The target was the N-terminal Ras-GEF domain of mouse Son of sevenless homolog 1.

Target sequence: GIPIIKAGTVLKLIERLTYHMYADPNFVRTFLTTYRSFCRPQELLSLLIERFEIPEPEPTEADRIAIENGDQPLSAELKRFRKEYIQPVQLRVLNVCRHWVEHHFYDFERDADLLQRMEEFIGTVRGKAMKKWVESITKIIQRKK

Starting minibinder sequence: EKYILYLYLMQAPVKVLEKGNFTAEGLRKEIEEGREKFKNADEETRKTVDEIVKIYYESIKDFEKNGLTFEEFAKNVFRRLQ

The two are predicted to dock like this:
């Protein structure tokens, strides 16, 4: 069986893995080579999906007023949060997924449900900034099949 | 925290694995190079790194005795870390 580690500890490693302030490719490579010592592949995918689905902050007063007036502008606060936190984290998650399918595809060969879940997750990803990442991951999966 | 430092230090065994010759000699060499990267860190971090490196050396001894795969070695290190 997989050695027991606290769920909170794995989440902190995932946060470090997908940190919004900077990319760390050596850490990503090392994590994906070693994680099976403390985490199951199905568990890792679930945590990556959870990290990707970042809740947006509550609307500001300005956002609420604009909505009441029939407008739908993003406030400077919401725009900054999306640009500076949400989007970078989401891109980091997709980068981890890409590295996983590209260099560790044997996890998906050993578990067809894991592959299906990965394909389903990637198929749900929307956004202009995500498009090239989604296309790259999809191409890699098709090649590895 | 120590699990983050553990993973940074695991870069050394991963490097040895990727070279295609997973040996105790290679592991010791790369682990020492990994420790050296923290020489300018604060005292608490250096102390934690030294404790983790000691765990790696204990696991390398087990590797020498038993001929562990990378996966078994990594699990051995993690078990001792906890």
């Amino acid at each position: 069986g997989i050695p027991i580690i606290k769920a909170g500890t794995v989440l902190k490693l995932i946060e470090r893995l997908t940190y919004h302030m900077y990319a760390d490719p050596n850490f990503v490579r090392t994590f994906l080579t070693t994680y099976r010592s403390f985490c199951r592949p199905q568990e890792l995918l679930s945590l990556l999906i959870e990290r990707f689905e970042i809740p947006e902050p509550e609307p500001t007063e300005a956002d609420r007023i604009a909505i009441e007036n029939g407008d739908q502008p993003l406030s400077a606060e919401l725009k900054r949060f999306r640009k500076e936190y949400i989007q970078p984290v989401q891109l980091r998650v997709l980068n981890v997924c890409r590295h996983w399918v590209e260099h560790h595809f044997y996890d998906f060969e050993r578990d067809a449900d894991l592959l299906q879940r990965m394909e389903e997750f990637i198929g749900t990803v929307r956004g202009k900034a995500m498009k090239k990442w989604v296309e790259s991951i999809t191409k890699i999966i098709q090649r590895k099949k | 925290e120590k699990y983050i430092l553990y993973l940074y230090l695991m870069q050394a065994p991963v490097k040895v694995l990727e070279k295609g010759n997973f040996t105790a000699e290679g592991l010791r060499k790369e682990i020492e190079e990994g420790r050296e990267k923290f020489k300018n860190a604060d005292e608490e971090t250096r102390k934690t790194v030294d404790e983790i490196v000691k765990i790696y050396y204990e696991s390398i001894k087990d590797f020498e005795k038993n001929g562990l795969t990378f996966e078994e070695f990594a699990k051995n290190v993690f078990r001792r870390l906890q």

Every structure and outcome here was predicted by a model, and none was measured in an experiment.

The first trial made two mutations in the binder, L17→H in helix 1 and F78→G in helix 4. Predicted affinity diminished versus the starting design, which remained the incumbent. L17 had only grazed the target's T33, and histidine found no lasting partner. F78 had rested against the target's I5 and F38, whereas glycine merely brushed S37. The binder's M10 and F70 also lost contact with target T34. Stripping a large side chain from a hydrophobic patch was a plausible cost, but the two mutations were not tested separately.

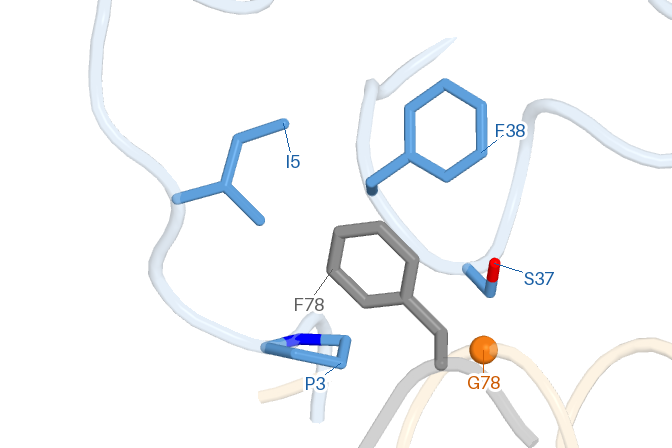
F78→G, with the old side chain in gray, the new residue in orange, and target residues P3, I5, S37 and F38 in blue. Each close-up shows one of several predicted models, with close polar atoms joined by dashes; a bond that most other predictions lack is treated as absent in the text.

Trial 2 made V14→W in helix 1. Given this mutation, the model expected greatly diminished binding. Valine had sat against the target's T30 and T33. With tryptophan, the model could not place the binder reliably, so there were no new contacts to interpret. One inference was that a site suited to a small branched side chain had no room for an indole ring.

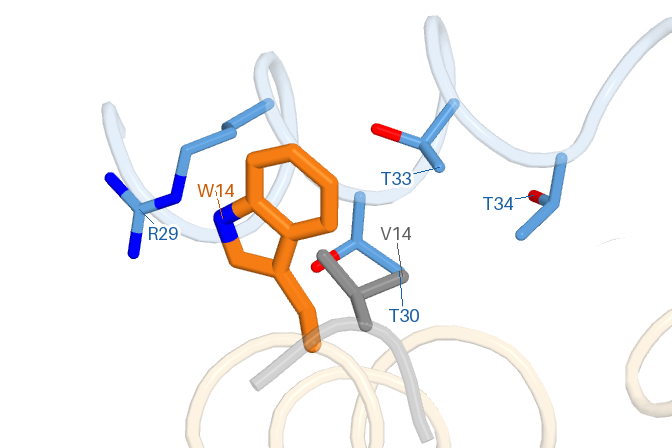
V14→W, shown with target residues R29, T30, T33 and T34.

Trial 3 made F78→L. Carrying it, the design was predicted to be a stronger binder, and it became the incumbent. Leucine kept the contact with target F38, gave up I5 and reached the target's I4 and S37. Elsewhere, binder Y3 picked up target I5, binder L7 reached T34, and binder E71 met R36. Unlike glycine, leucine still offered this patch a substantial hydrophobic side chain, and it may have let the rest of the interface settle more closely.

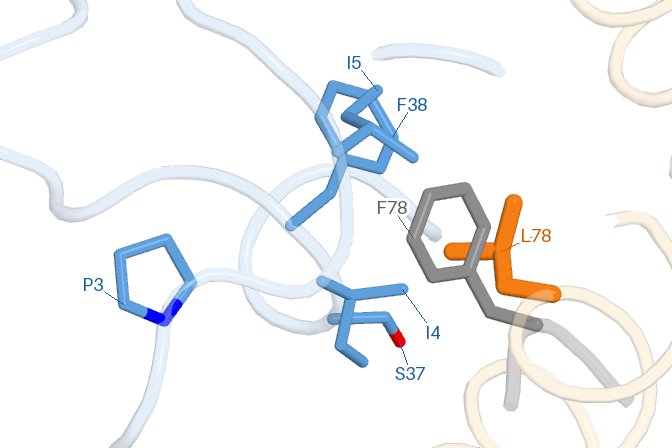
F78→L, shown with target residues P3, I4, I5, S37 and F38.

Trial 4 made F70→Q in helix 4, and the modeled complex suggested that it loosened binding relative to the incumbent. The phenyl ring had lain across the target's T33 and T34. Glutamine instead formed a hydrogen bond to T34, while binder M10 lost its contact with that residue. Binder E71 gained a salt bridge to target R36 and a backbone hydrogen bond to S37. Threonine carries a methyl group as well as a hydroxyl, and covering that nonpolar surface was apparently worth more than the added polar bonds.

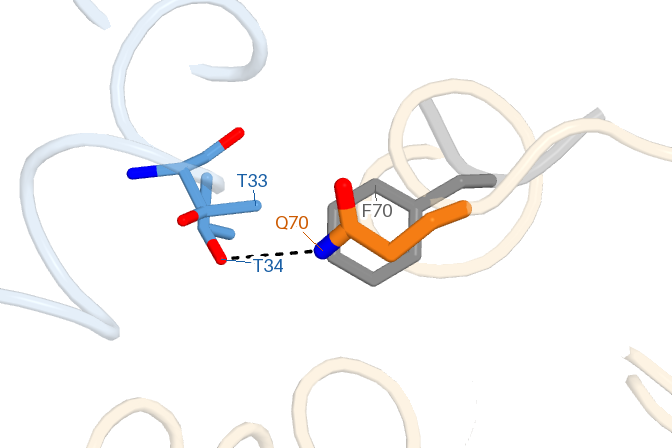
F70→Q, shown with target residues T33 and T34.

Trial 5 made K75→W, also in helix 4. For binding to the target, this was predicted to be detrimental. Lysine had touched the target's I4 and S37, and tryptophan reached just the same residues. Binder L78 gained target I5, while binder E71 lost R36. The large ring thus found no new partner, and a flexible, charged side chain may simply have suited this site better.

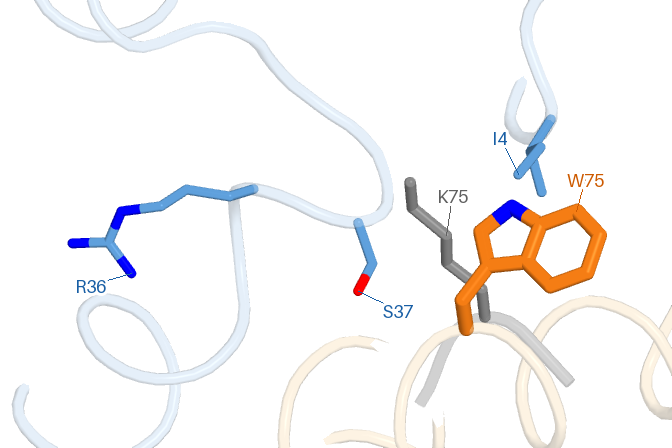
K75→W, shown with target residues I4, R36 and S37.

Trial 6 made I4→M in the binder's helix 1. Computed affinity fell below that of the incumbent. Isoleucine had contacted target R16, and the longer methionine extended to L13 and F27 as well. However, the binder's Y8, a helical turn away, lost its contact with R16 and its hydrogen bonds to both R16 and D24 of the target. Methionine seemed to have gained its hydrophobic contacts at the expense of a more valuable neighbor.

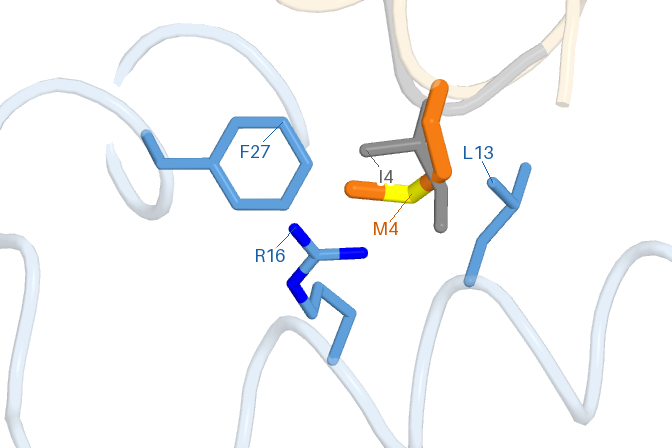
The binder's I4→M, shown with target residues L13, R16 and F27.

Trial 7 combined L7→M in helix 1 with L78→F in helix 4. Given this pair, the model expected improved binding, and the design became the incumbent. L7 had nestled among the target's L13, F27, F31, T34 and F38. Methionine kept the phenylalanines, released L13 and T34, and added T30. The restored F78 retained target S37 and F38 and exchanged I4 for P3 and I5.

Because position 78 had reverted, this design differed from the start only by L7→M, which isolated methionine as a predicted gain in that background. Its flexible, sulfur-containing chain probably fitted well among the aromatic rings. Whether leucine or phenylalanine at 78 was the better partner for M7 remained untested.

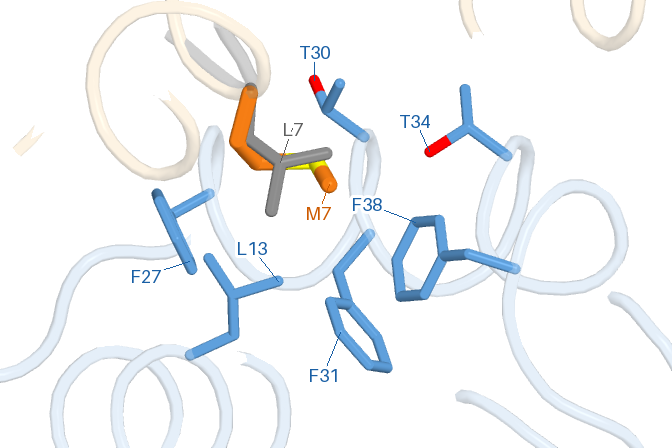
L7→M, shown with target residues L13, F27, T30, F31, T34 and F38.

Trial 8 made A74→V in helix 4. The modeled complex suggested essentially no change in binding, so the incumbent stayed. Alanine had only skimmed target S37, whereas valine reached T34. Binder F78 and Q82 gained contact with the target's I4, but F78 lost P3. The extra methyl groups appeared to be accommodated, with contacts redistributed for no net benefit.

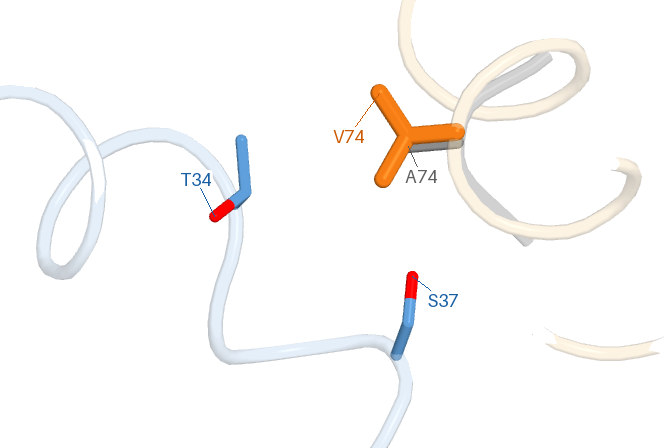
A74→V, shown with target residues T34 and S37.

Trial 9 paired A74→V with K75→F. For binding, the combination was predicted to be about neutral, and neither mutation was kept. Valine again met target T34. Phenylalanine lay against target S37, as lysine had, and added a backbone hydrogen bond to it. Binder M10 gained T30, and binder F78 and Q82 reached the target's K6, but F78 let go of P3 and I5. The gains and losses may have cancelled.

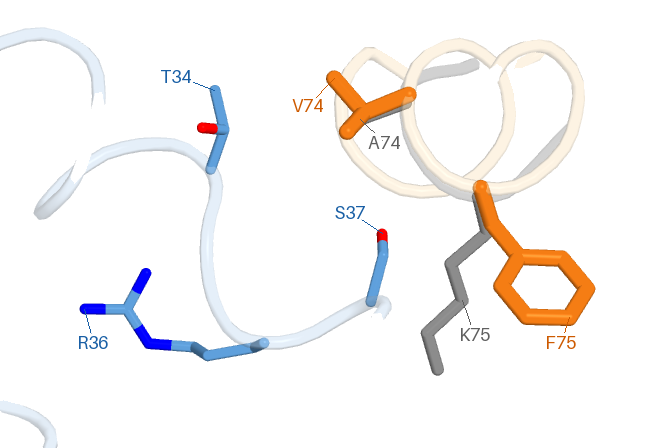
K75→F and A74→V, shown with target residues T34, R36 and S37.

Trial 10 made K15→E in helix 1. Predicted affinity was diminished versus the incumbent. Lysine had made no persistent contact with the target, while glutamate formed a salt bridge with R29. Farther away there were small shifts, including the loss of target P3 by binder F78. These contacts did not clearly explain the decline. Possibly, since binder E18 already paired with R29, another acid nearby added little attraction and some repulsion within the helix.

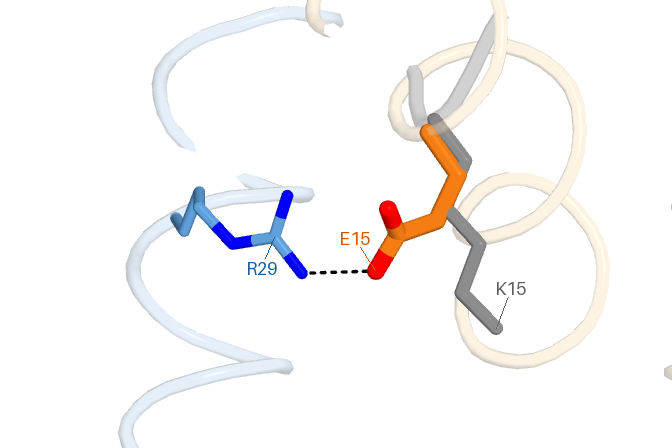
K15→E, shown with target residue R29.

Trial 11 made Y56→L in helix 3. Carrying it, the design was predicted to bind slightly more strongly, and it became the incumbent. Neither tyrosine nor leucine had a stable contact with the target, and the only interface change was that binder Q11 reached target N26. The small benefit was presumably indirect, perhaps from an adjustment in how the binder's own helices fitted together.

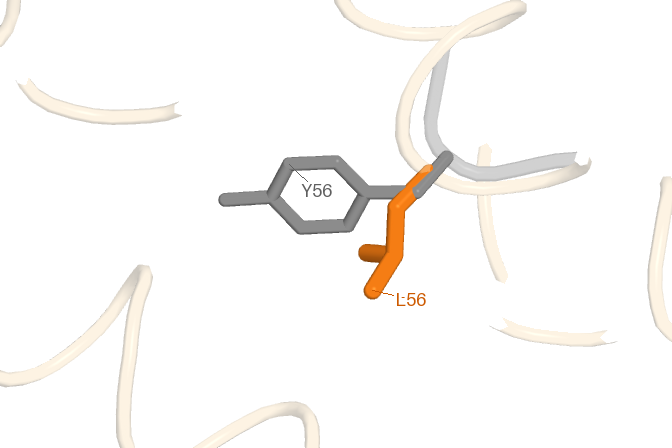
Y56→L, with no target residue near enough to be drawn.

Trial 12 made V14→S, and the modeled complex suggested much looser binding than the incumbent's. Where valine had fitted against the target's T30 and T33, serine made only glancing contact with them and with T34. Binder M7 lost T30 too. Taken with the tryptophan result, this implied a narrow preference at position 14: enough nonpolar bulk to cover the threonines, but not so much as to crowd them.

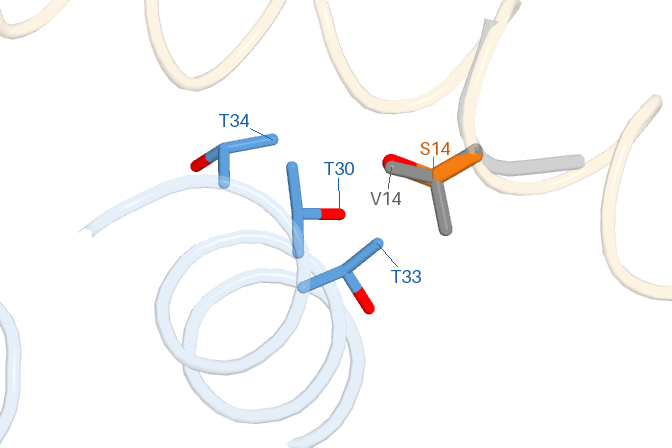
V14→S, shown with target residues T30, T33 and T34.

Trial 13 made M7→F. For binding to the target, this was predicted to be strongly detrimental. Phenylalanine kept the target's F27, F31 and F38 and traded T30 for L13. Along helix 1, binder I4 gained F27, but Y8 lost F27, M10 lost T34 and Q11 lost N26. A rigid ring probably displaced the helix in a way that leucine and methionine had not, even though the surrounding patch was itself aromatic.

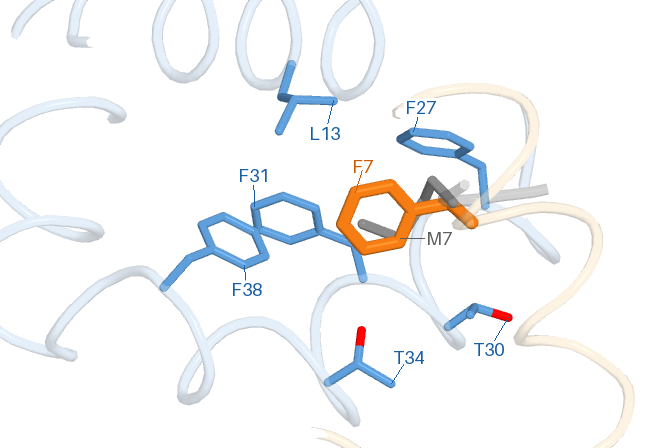
M7→F, shown with target residues L13, F27, T30, F31, T34 and F38.

Trial 14 combined E1→D at the binder's N-terminus with L56→A in helix 3. Given both, the model expected binding far weaker than the incumbent's. E1 had formed a salt bridge with target K12, whereas the shorter aspartate scarcely reached K12 or T9. Position 56 still had no steady partner on the target. Binder Y3 and Y6 found new contacts, but Y8 lost target F27 and its hydrogen bonds to R16 and D24. The shortened acid, poorer internal support from alanine, or both could have been responsible.

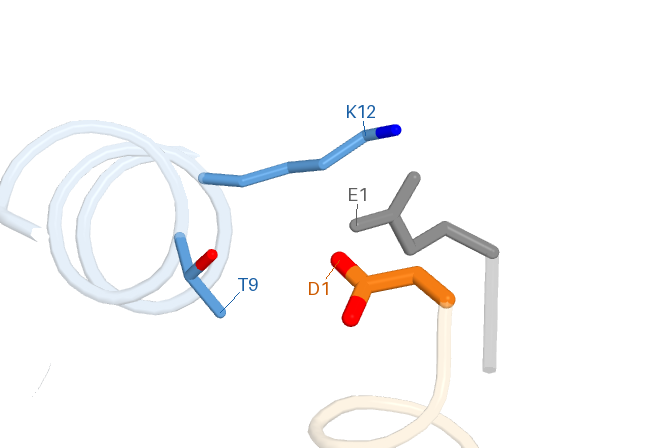
E1→D, shown with target residues T9 and K12.

Trial 15 made A74→N. Carrying it, the design was predicted to bind about as well as the incumbent, which was retained. In place of alanine's light touch on target S37, asparagine contacted T34 and formed hydrogen bonds to the T34 backbone and to S37. Binder V14 gained target R29, but F70 lost T34 and Y8 lost its bond to D24. The new bonds may only have repaid those losses and the cost of removing water from an amide.

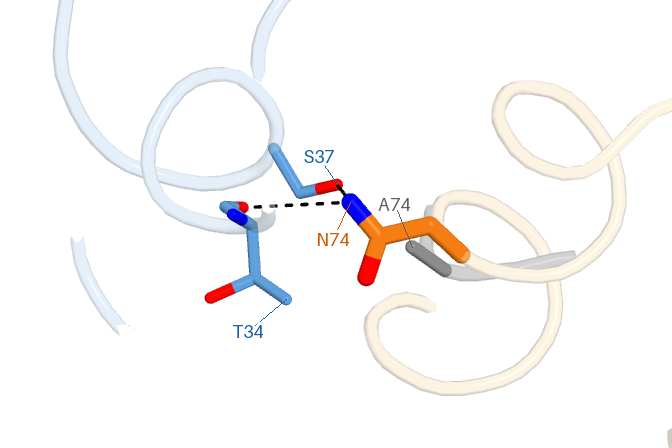
A74→N, shown with target residues T34 and S37.

Trial 16 made A74→V again, now in the design carrying L56. The modeled complex suggested that binding was about unchanged, and the mutation was not kept. Valine once more replaced a faint contact with target S37 by a firmer one with T34. Binder E1 and Y3 gained target T9 and L13 respectively, while M10 and F70 lost T34 and E18 sat less snugly against R29. In this background, a larger residue at 74 seemed to compete with its neighbors for the same threonine.

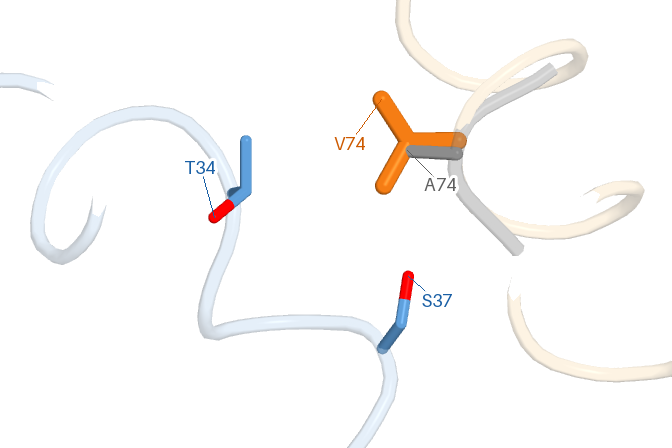
A74→V, shown with target residues T34 and S37.

The best design overall was the one from trial 11, which differed from the start by L7→M and Y56→L. It was predicted to bind far better than the starting design, and its interface was modeled with confidence.

Final sequence: EKYILYMYLMQAPVKVLEKGNFTAEGLRKEIEEGREKFKNADEETRKTVDEIVKILYESIKDFEKNGLTFEEFAKNVFRRLQ

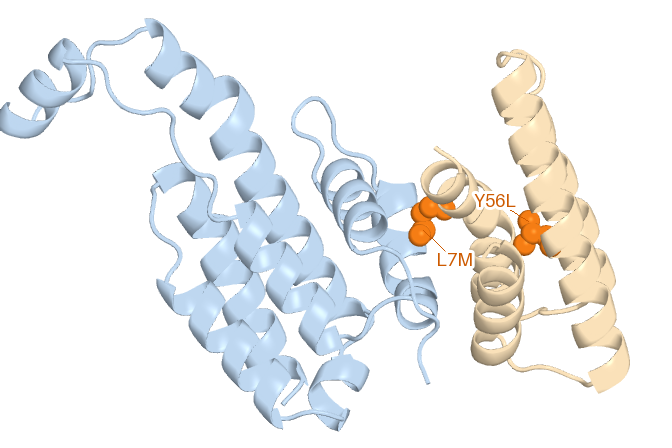
The whole final complex, with the target in pale blue, the binder in pale orange, and the side chains that differ from the start as orange spheres.

The predictions favored a binder that covered the target's hydrophobic surface with well-fitted side chains from helices 1 and 4. On helix 1, position 7 did best with a flexible methionine against the target's F27, T30, F31 and F38, and position 14 with a compact valine against T30 and T33. On helix 4, position 70 preferred phenylalanine to glutamine over the target's T33 and T34, and position 78 suited a sizeable hydrophobic residue, phenylalanine or leucine, beside F38.

Around that center, the favored design kept Y8 hydrogen-bonded to the target's R16 and D24, and glutamates at 1 and 18 paired with K12 and R29. Binder Y3, M10, Q11 and K75 completed the interface. Position 74 tolerated alanine, valine or asparagine, and leucine was slightly preferred to tyrosine at 56, away from the target.

The predictions argued against a very bulky or a small polar residue at 14, phenylalanine at 7, tryptophan at 75, glutamate at 15, and changes that pulled Y8 from its partners. An added hydrogen bond or salt bridge was not enough to improve predicted binding, and each new contact had to be weighed against what the neighboring residues lost.